# Fitting a nanobody to a helical surface of a DUF5071 protein

The site on this DUF5071 domain-containing protein from Paenibacillus posed a problem of mixed chemistry. Its helices presented leucine, isoleucine and proline side chains among acidic and basic ones. Covering nonpolar surface is generally favorable, but taking water away from a charge is costly unless a partner compensates, and a binder here had to cope with both.

The target sequence was: MNLRGYLPKDKMDLEGVAHLKTLSSNELIPLIPDLIEWLQDINWPVASELSKLLMPMEDELIPHIKEIVNSNDSQWKYCILSNLVRNFTTRNKVRLKDELMRLSNNPNNEDIKEEIDNLAKEILNSMD

The starting nanobody (VHH) was: EVQLVESGGGLVQAGGSLRLSCVASGITSLSEYMAWYRQPPGNERDWVATIKGGRTYYADSVKGRFTVSRDNAKNTLYLQMNSLEPEDTATYYCWDVDFRIWGQGTLVTVSS

This is the structural model for those sequences.
């Protein structure tokens, strides 16, 4: 089975996520662009389990997280910040400091509605 | 059988540029999902870049300096490396994500 066959079939596919756990880091890393799309809604059952699977790959996640937090998708930002970035090491939180400060200081209306500014501030304060 | 062969490595001074090639054989077209990895001497393989169709993704350490591209007519994946630093010294591998196949690698040495 090629690696794309391991991707979740839908937002409910917890068995698919269990199969992903059998893959090595080298196999998971190229899949991050597809896997991180399943974190678009924190309420999707797969989002929590995929977040746990991705957590050991903090360094490789950072470029993708930067793209997402610069997008217009506030629900995606919330899930990424809440399930991943909040749990990062301080070293890797610092790598996102400029993005977190922008979200805290210059949120758009949808970001405010989704409390992105408050979450970004919480993460910034945890870096102290 | 699908085979990947990297080339274009060599010795370059810091600040210089190299273009790596990865030629695929045994297929009619490159897989949509390809990646570059590198293995510094005495270390594990590190992810460098991914191309998925027309979208590209880069490790933070190379973003802005490296560019991945493809030429489907030649079944070739490229890695353009600019502003090279001694820390970029490594054996570079292309990786076909769909077929789970590595190339043999090409050595890049960046001297200060």
């Amino acid at each position: 089975m090629n690696l794309r066959g391991y991707l979740p079939k839908d937002k409910m596919d917890l068995e698919g996520v269990a199969h992903l756990k059998t893959l090595s880091s080298n196999e998971l890393i190229p899949l991050i662009p597809d896997l991180i799309e399943w974190l678009q809604d924190i309420n999707w059952p797969v989002a929590s389990e995929l977040s746990k699977l991705l957590m050991p790959m903090e360094d490789e996640l950072i470029p993708h997280i930067k793209e997402i937090v610069n997008s217009n998708d506030s629900q995606w930002k919330y899930c990424i910040l809440s399930n991943l970035v909040r749990n990062f090491t301080t070293r890797n939180k610092v790598r996102l400091k400029d993005e977190l400060m922008r979200l805290s200081n210059n949120p758009n209306n949808e970001d405010i509605k989704e409390e992105i500014d408050n979450l970004a501030k919480e993460i910034l304060n945890s870096m102290d | 059988e699908v085979q990947l062969v990297e080339s274009g490595g060599g010795l370059v001074q810091a600040g210089g540029s190299l273009r790596l090639s990865c030629v695929a054989s045994g297929i009619t077209s490159l897989s949509e999902y390809m990646a570059w990895y590198r293995q510094p001497p005495g270390n594990e393989r590190d992810w460098v870049a991914t191309i998925k169709g027309g979208r590209t993704y880069y490790a933070d350490s190379v973003k802005g300096r490296f560019t991945v591209s493809r030429d489907n007519a030649k079944n070739t994946l490229y890695l353009q490396m600019n502003s090279l630093e001694p820390e970029d010294t490594a054996t570079y591998y292309c990786w076909d994500v769909d077929f789970r196949i590595w190339g043999q690698g090409t050595l890049v040495t960046v001297s200060s």

All structures and outcomes here came from computer predictions assessed at the interface, with nothing measured. Residues are numbered sequentially along each chain, without an antibody numbering scheme.

The nanobody began by touching the target with its three variable loops (CDR1, CDR2 and CDR3) and part of its framework. Each mutant was made from the best design so far and compared with it.

## The charged side of CDR2

The substitution K52->D, in CDR2, was predicted to impair binding severely. The binder's lysine had rested against target D34 and formed a salt bridge with it, whereas the mutant could not be placed reliably on the target. Reversing the charge probably set two carboxylates against each other.

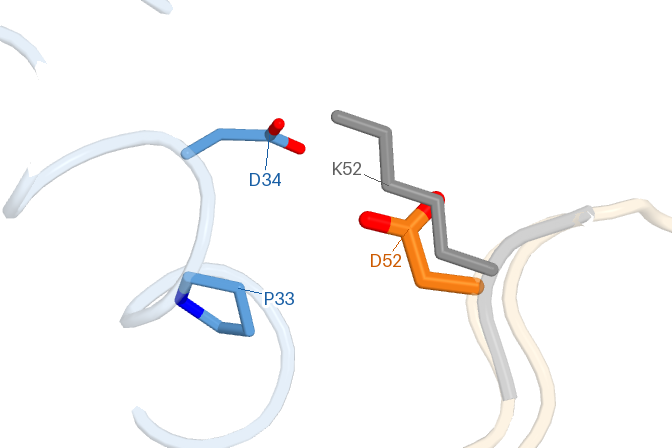
K52->D is shown near target P33 and D34, with the old side chain in gray, the new one in orange and target residues in blue. The close-ups each come from a single predicted structure, whose polar contacts are dashed; the text counts only contacts that most of the models share.

Further along CDR2, R55->K scored about level with the starting design, which was retained. The arginine had no consistent partner, while the lysine formed a salt bridge with target E67, and binder W95 gained contact with target L3. Extra contacts in a model do not necessarily add up to an advantage.

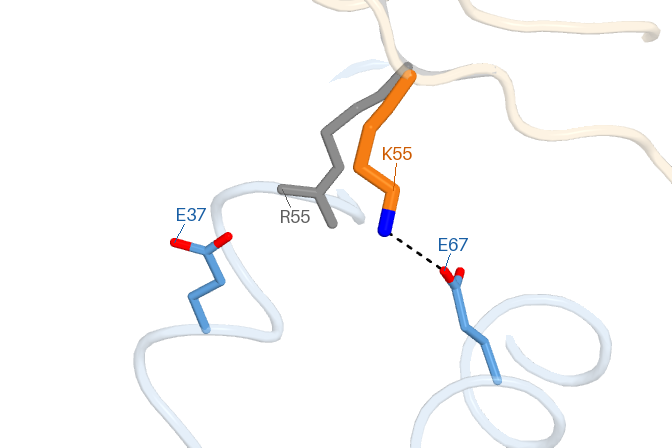
Binder substitution R55->K is shown with target E37 and E67.

## CDR1 and CDR3 around target P30

In CDR1, Y33->F came out ahead in the prediction and was carried forward. The tyrosine had lain against target R4, L31 and D34, hydrogen bonding to D34. Phenylalanine, which lacks the hydroxyl, kept R4 and L31 and exchanged D34 for P30. Binder D98 also stopped packing against target R4, although their salt bridge survived. A plain ring may have suited the proline and leucine surface well enough to outweigh the lost hydrogen bond.

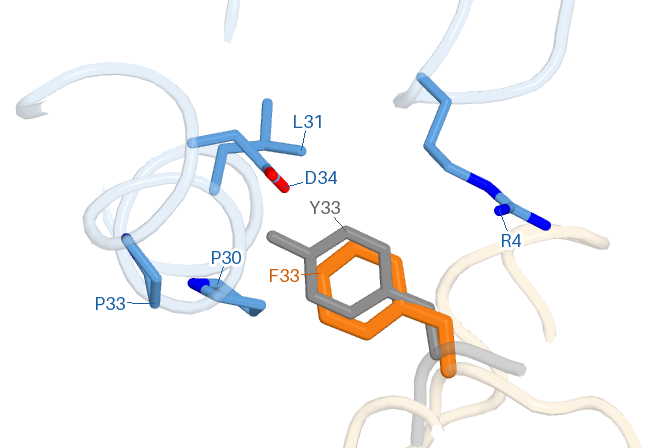
Binder substitution Y33->F is shown among target R4, P30, L31, P33 and D34.

F33->G scored far below this new best design. Glycine removed the ring that had covered target R4, P30 and L31, and no dependable binding arrangement emerged. It probably left a gap in the interface and may also have loosened the loop.

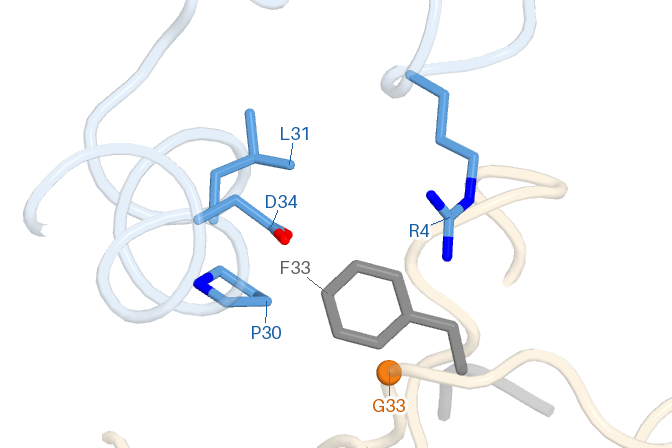
Binder substitution F33->G is shown with target R4, P30, L31 and D34.

The CDR3 mutant V97->I was predicted to bind much more weakly. Valine had nestled against target L3 and P30, but with isoleucine the nanobody's placement became uncertain. Both side chains are nonpolar and branched, so the likely problem was size: even one added methylene can crowd a snug site.

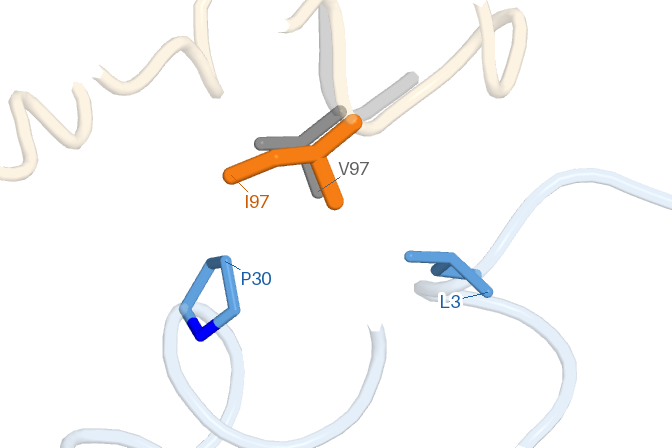
Binder substitution V97->I is shown beside target L3 and P30.

## Loop positions near target R4 and E37

D98->F, also in CDR3, came out far behind in the prediction. The aspartate had formed a salt bridge with target R4, and the mutant gave no trustworthy model of the complex. A bulky, neutral ring presumably could not replace that charge pairing.

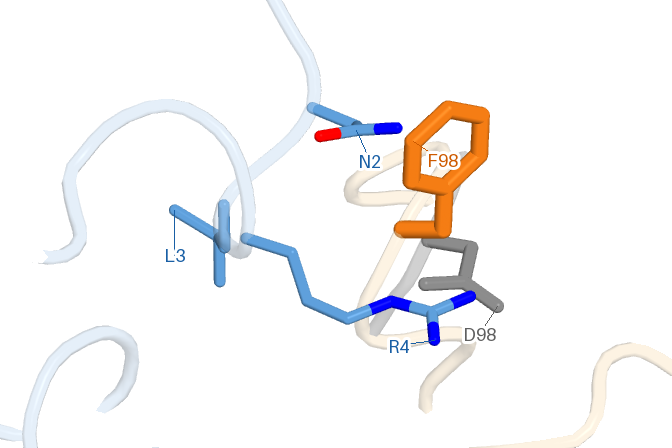
Binder substitution D98->F is overlaid on the earlier design's pose, with target N2, L3 and R4.

Back in CDR2, R55->Y scored below the best design so far. Neither the arginine nor the tyrosine held a lasting contact with the target, so the contacts did not explain the decline.

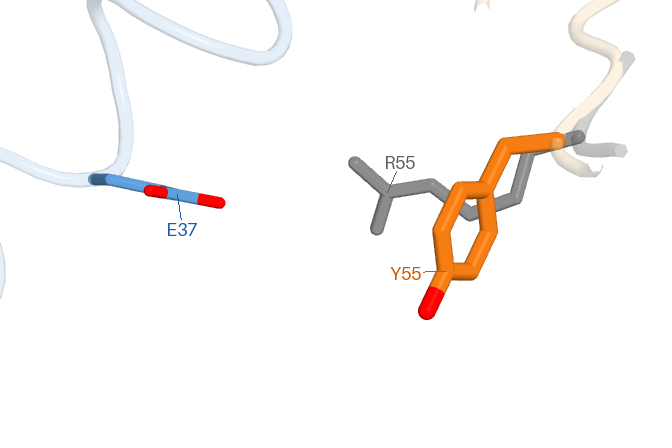
Binder substitution R55->Y is shown with target E37.

The CDR3 substitution D98->N was predicted to impair binding greatly. Where aspartate had paired with target R4, asparagine left the binding geometry unresolved. This was more informative than the phenylalanine mutant, because asparagine nearly preserves the size and shape of aspartate. The result pointed to the negative charge as the important feature.

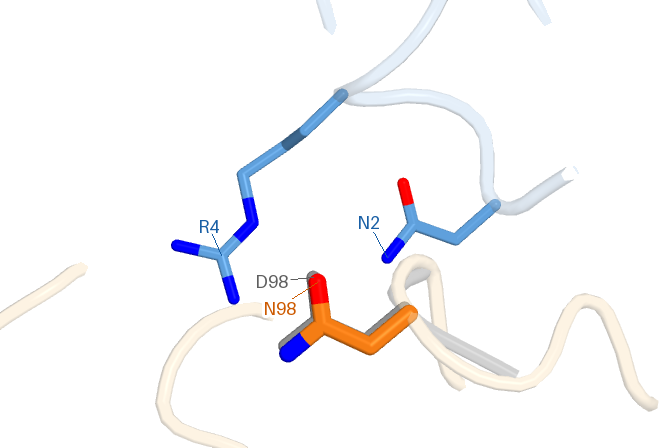
Binder substitution D98->N is overlaid on the earlier design's pose, with target N2 and R4.

## The target's N-terminal region and neighboring helix

In CDR1, F33->Q scored far below the best design so far. The ring's contacts with target R4, P30 and L31 gave way to a complex that could not be modelled with confidence. Glutamine has considerable reach, but its flexible chain and polar amide were probably a poor match for this largely nonpolar patch.

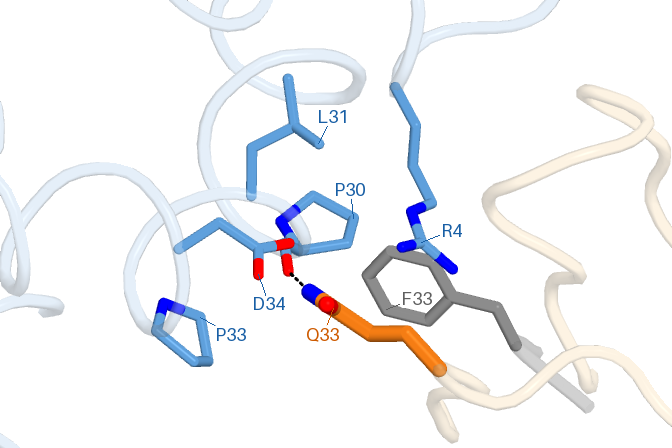
Binder substitution F33->Q is shown among target R4, P30, L31, P33 and D34.

With R100->Y in CDR3, the nanobody was predicted to bind far more weakly. The arginine had hydrogen bonded to the backbone of target M1, leaned on target L3 and formed a salt bridge with target E27. The mutant had no convincing placement. Tyrosine offers bulk and a hydroxyl, but apparently could not stand in for a long chain with a positive tip.

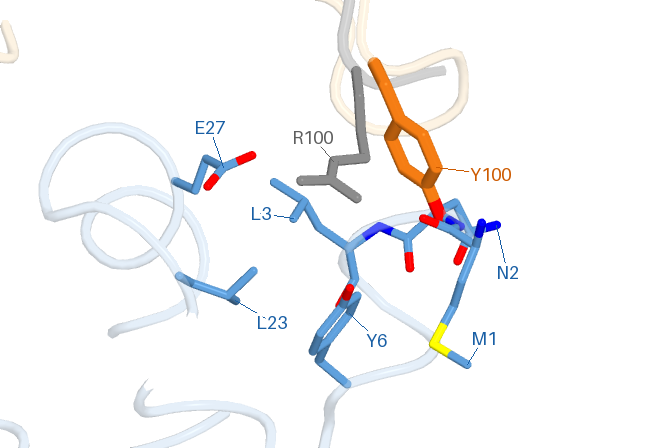
Binder substitution R100->Y is overlaid on the earlier design's pose, with target residues including M1, L3 and E27.

The CDR1 mutant F33->L came out behind in the prediction, though less severely than the glycine and glutamine mutants. Leucine kept contact with target P30 and L31 but lost R4. Elsewhere, binder K52 gained a salt bridge with target E37, binder Y57 a hydrogen bond to target E67, and binder W95 contact with target P30, without making up the difference. The series suggested that nonpolar character did part of the job at position 33, while a broad ring also reached the target's arginine.

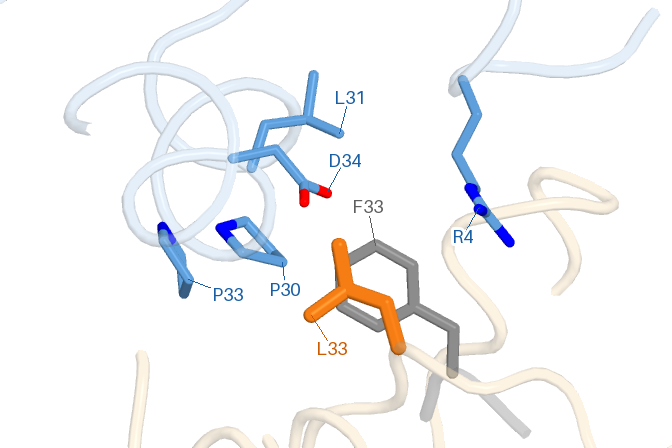
Binder substitution F33->L is shown with target R4, P30, L31, P33 and D34.

## Contacts with target P33, H64 and E27

Y57->I, in CDR2, was predicted to impair binding sharply. Tyrosine had sat against target P33 and H64, and the isoleucine mutant lacked a well-defined position on the target. Aromatic faces often fit well against proline and histidine rings, a geometry that a branched aliphatic chain may have been unable to copy.

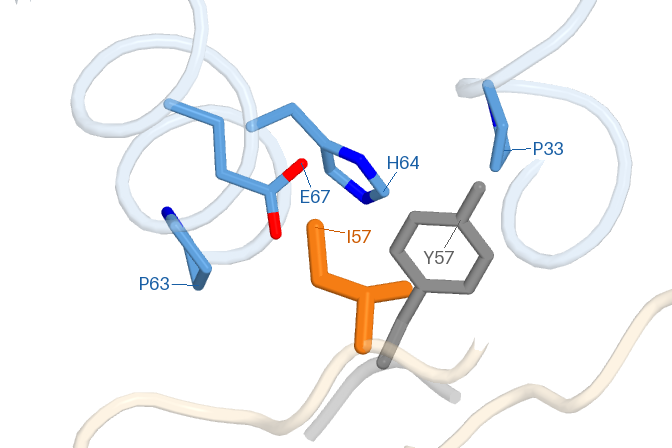
Binder substitution Y57->I is shown with target P33, P63, H64 and E67.

At the same position, Y57->K scored far below the best design so far. With the ring that had met target P33 and H64 gone, the prediction settled on no reliable complex. Lysine probably lacked the necessary flat surface, and having the acidic target E67 in the neighborhood did not rescue it.

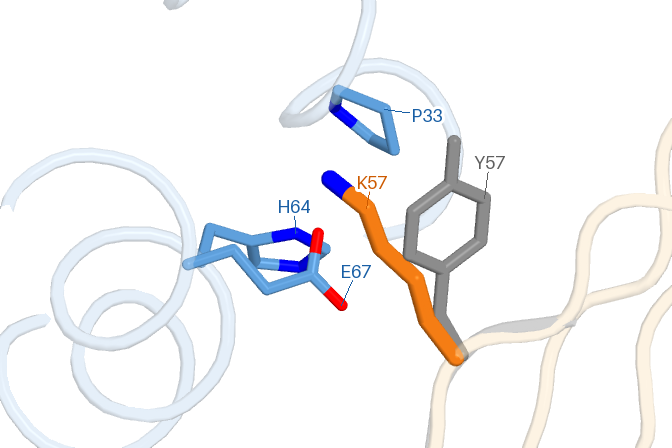
Binder substitution Y57->K is overlaid on the earlier design's pose, with target P33, H64 and E67.

In CDR3, R100->S fell far behind in the prediction. Arginine had spanned target M1, L3 and E27, whereas the serine mutant could not be positioned with any certainty. Since a large and a small neutral replacement both fared badly, arginine's combination of charge and reach seemed to matter.

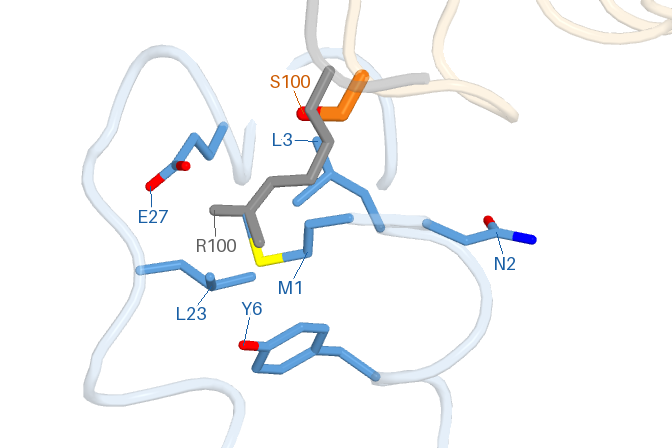
Binder substitution R100->S is shown with target residues including M1, L3 and E27.

## CDR2 along target P33 and D34

K52->H left predicted binding essentially unchanged, and lysine stayed in the design. The salt bridge with target D34 was replaced by only glancing contact with target R4 and D34. That bridge therefore appeared dispensable, which suggested that the earlier aspartate mutant had suffered more from adding a negative charge than from losing a positive one.

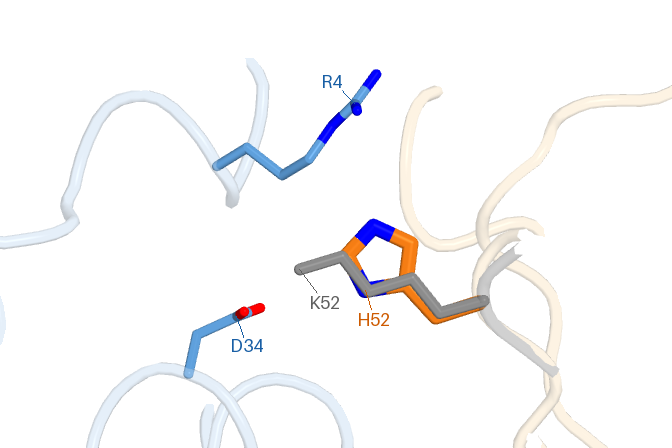
Binder substitution K52->H is shown beside target R4 and D34.

Y57->F was predicted to improve binding, and it joined F33 in the best design so far. Phenylalanine touched target P33 and H64 just as tyrosine had, so the contacts alone did not account for the gain. Alongside the isoleucine and lysine results, it suggested that the ring was the useful part, while the hydroxyl may have cost more to remove from water than it returned.

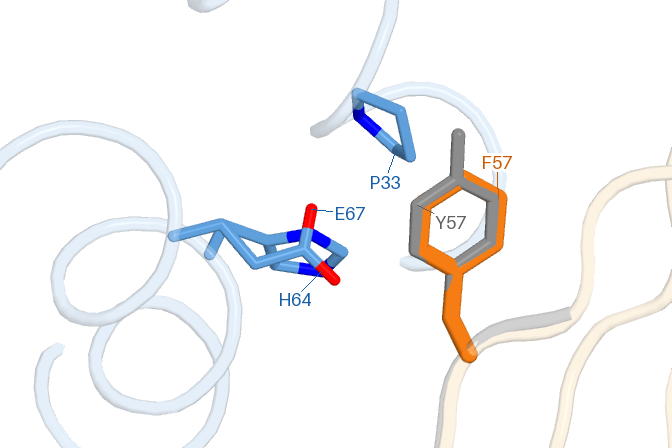
Binder substitution Y57->F is shown with target P33, H64 and E67.

## CDR3 and CDR1 around target R4

The CDR3 mutant D98->T scored far below the design carrying both phenylalanines. Threonine lay against target R4 and made a backbone-to-backbone hydrogen bond with target L3, but the salt bridge was gone. Binder F33 also lost contact with target R4, as did binder W102 with target N26. Every neutral replacement tried at position 98 had fared badly, strengthening the inference that its charge was needed.

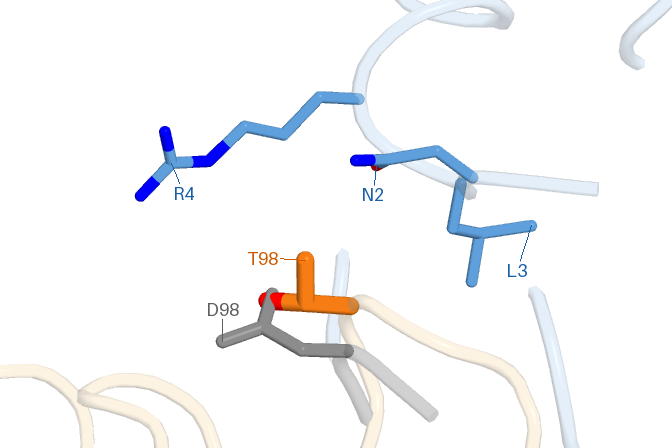
Binder substitution D98->T is shown with target N2, L3 and R4.

In CDR1, E32->D came out ahead in the prediction and was kept. Glutamate had made no persistent contact, whereas aspartate formed a salt bridge with target R4. Binder W95 gained contact with target L3, and binder K52 came close to target R4, a potentially repulsive pairing. The shorter side chain may have held the same negative charge in a more useful place, with less flexibility to lose on binding.

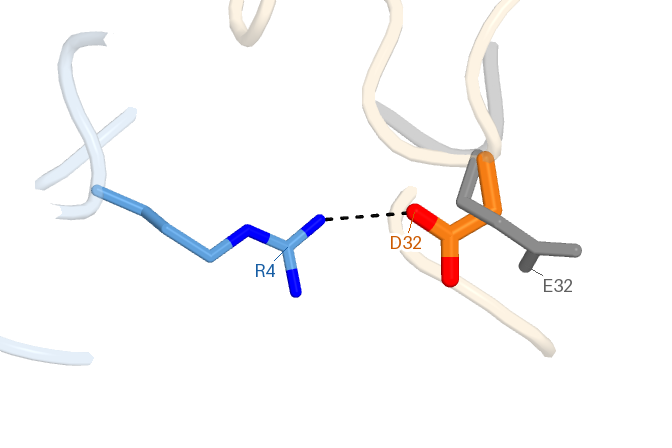
Binder substitution E32->D is shown beside target R4.

## The interface as a whole

The best design overall carried E32->D/Y33->F/Y57->F and was predicted to bind much more tightly than the starting nanobody, with a confidently modelled interface.

Its sequence was: EVQLVESGGGLVQAGGSLRLSCVASGITSLSDFMAWYRQPPGNERDWVATIKGGRTFYADSVKGRFTVSRDNAKNTLYLQMNSLEPEDTATYYCWDVDFRIWGQGTLVTVSS

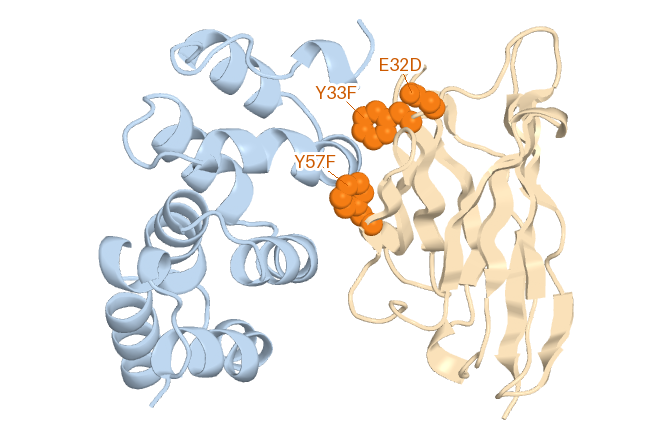
The final complex is shown with the target in pale blue, the binder in pale orange and side chains that differ from the start as orange spheres.

The framework contributed alongside the loops. Binder Y37 hydrogen bonded to the backbone of target N26, and binder W47 rested on target I29 and E60. Salt bridges joined binder D60 to target K66 and R95, binder K63 to target E67, and the CDR2 residue R55 to target E37. The framework positions were never varied, so their importance remained untested.

For this target, the predictions favored nonpolar packing bordered by well-placed charges. Phenylalanine was the preferred residue at binder position 33, against target R4, P30 and L31, and at position 57, against target P33 and H64. A compact valine suited position 97, over target L3 and P30. The favored charges were aspartates at binder positions 32 and 98, facing target R4, and arginine at position 100, reaching target E27 and the backbone of M1. Binder positions 52 and 55 allowed some latitude, accepting histidine and lysine respectively.

The predictions argued against removing either aromatic ring, enlarging binder V97, neutralizing binder D98 or R100, and placing aspartate at position 52 or tyrosine at position 55. They favored small refinements that kept a ring or a charge while trimming a hydroxyl or shortening a side chain.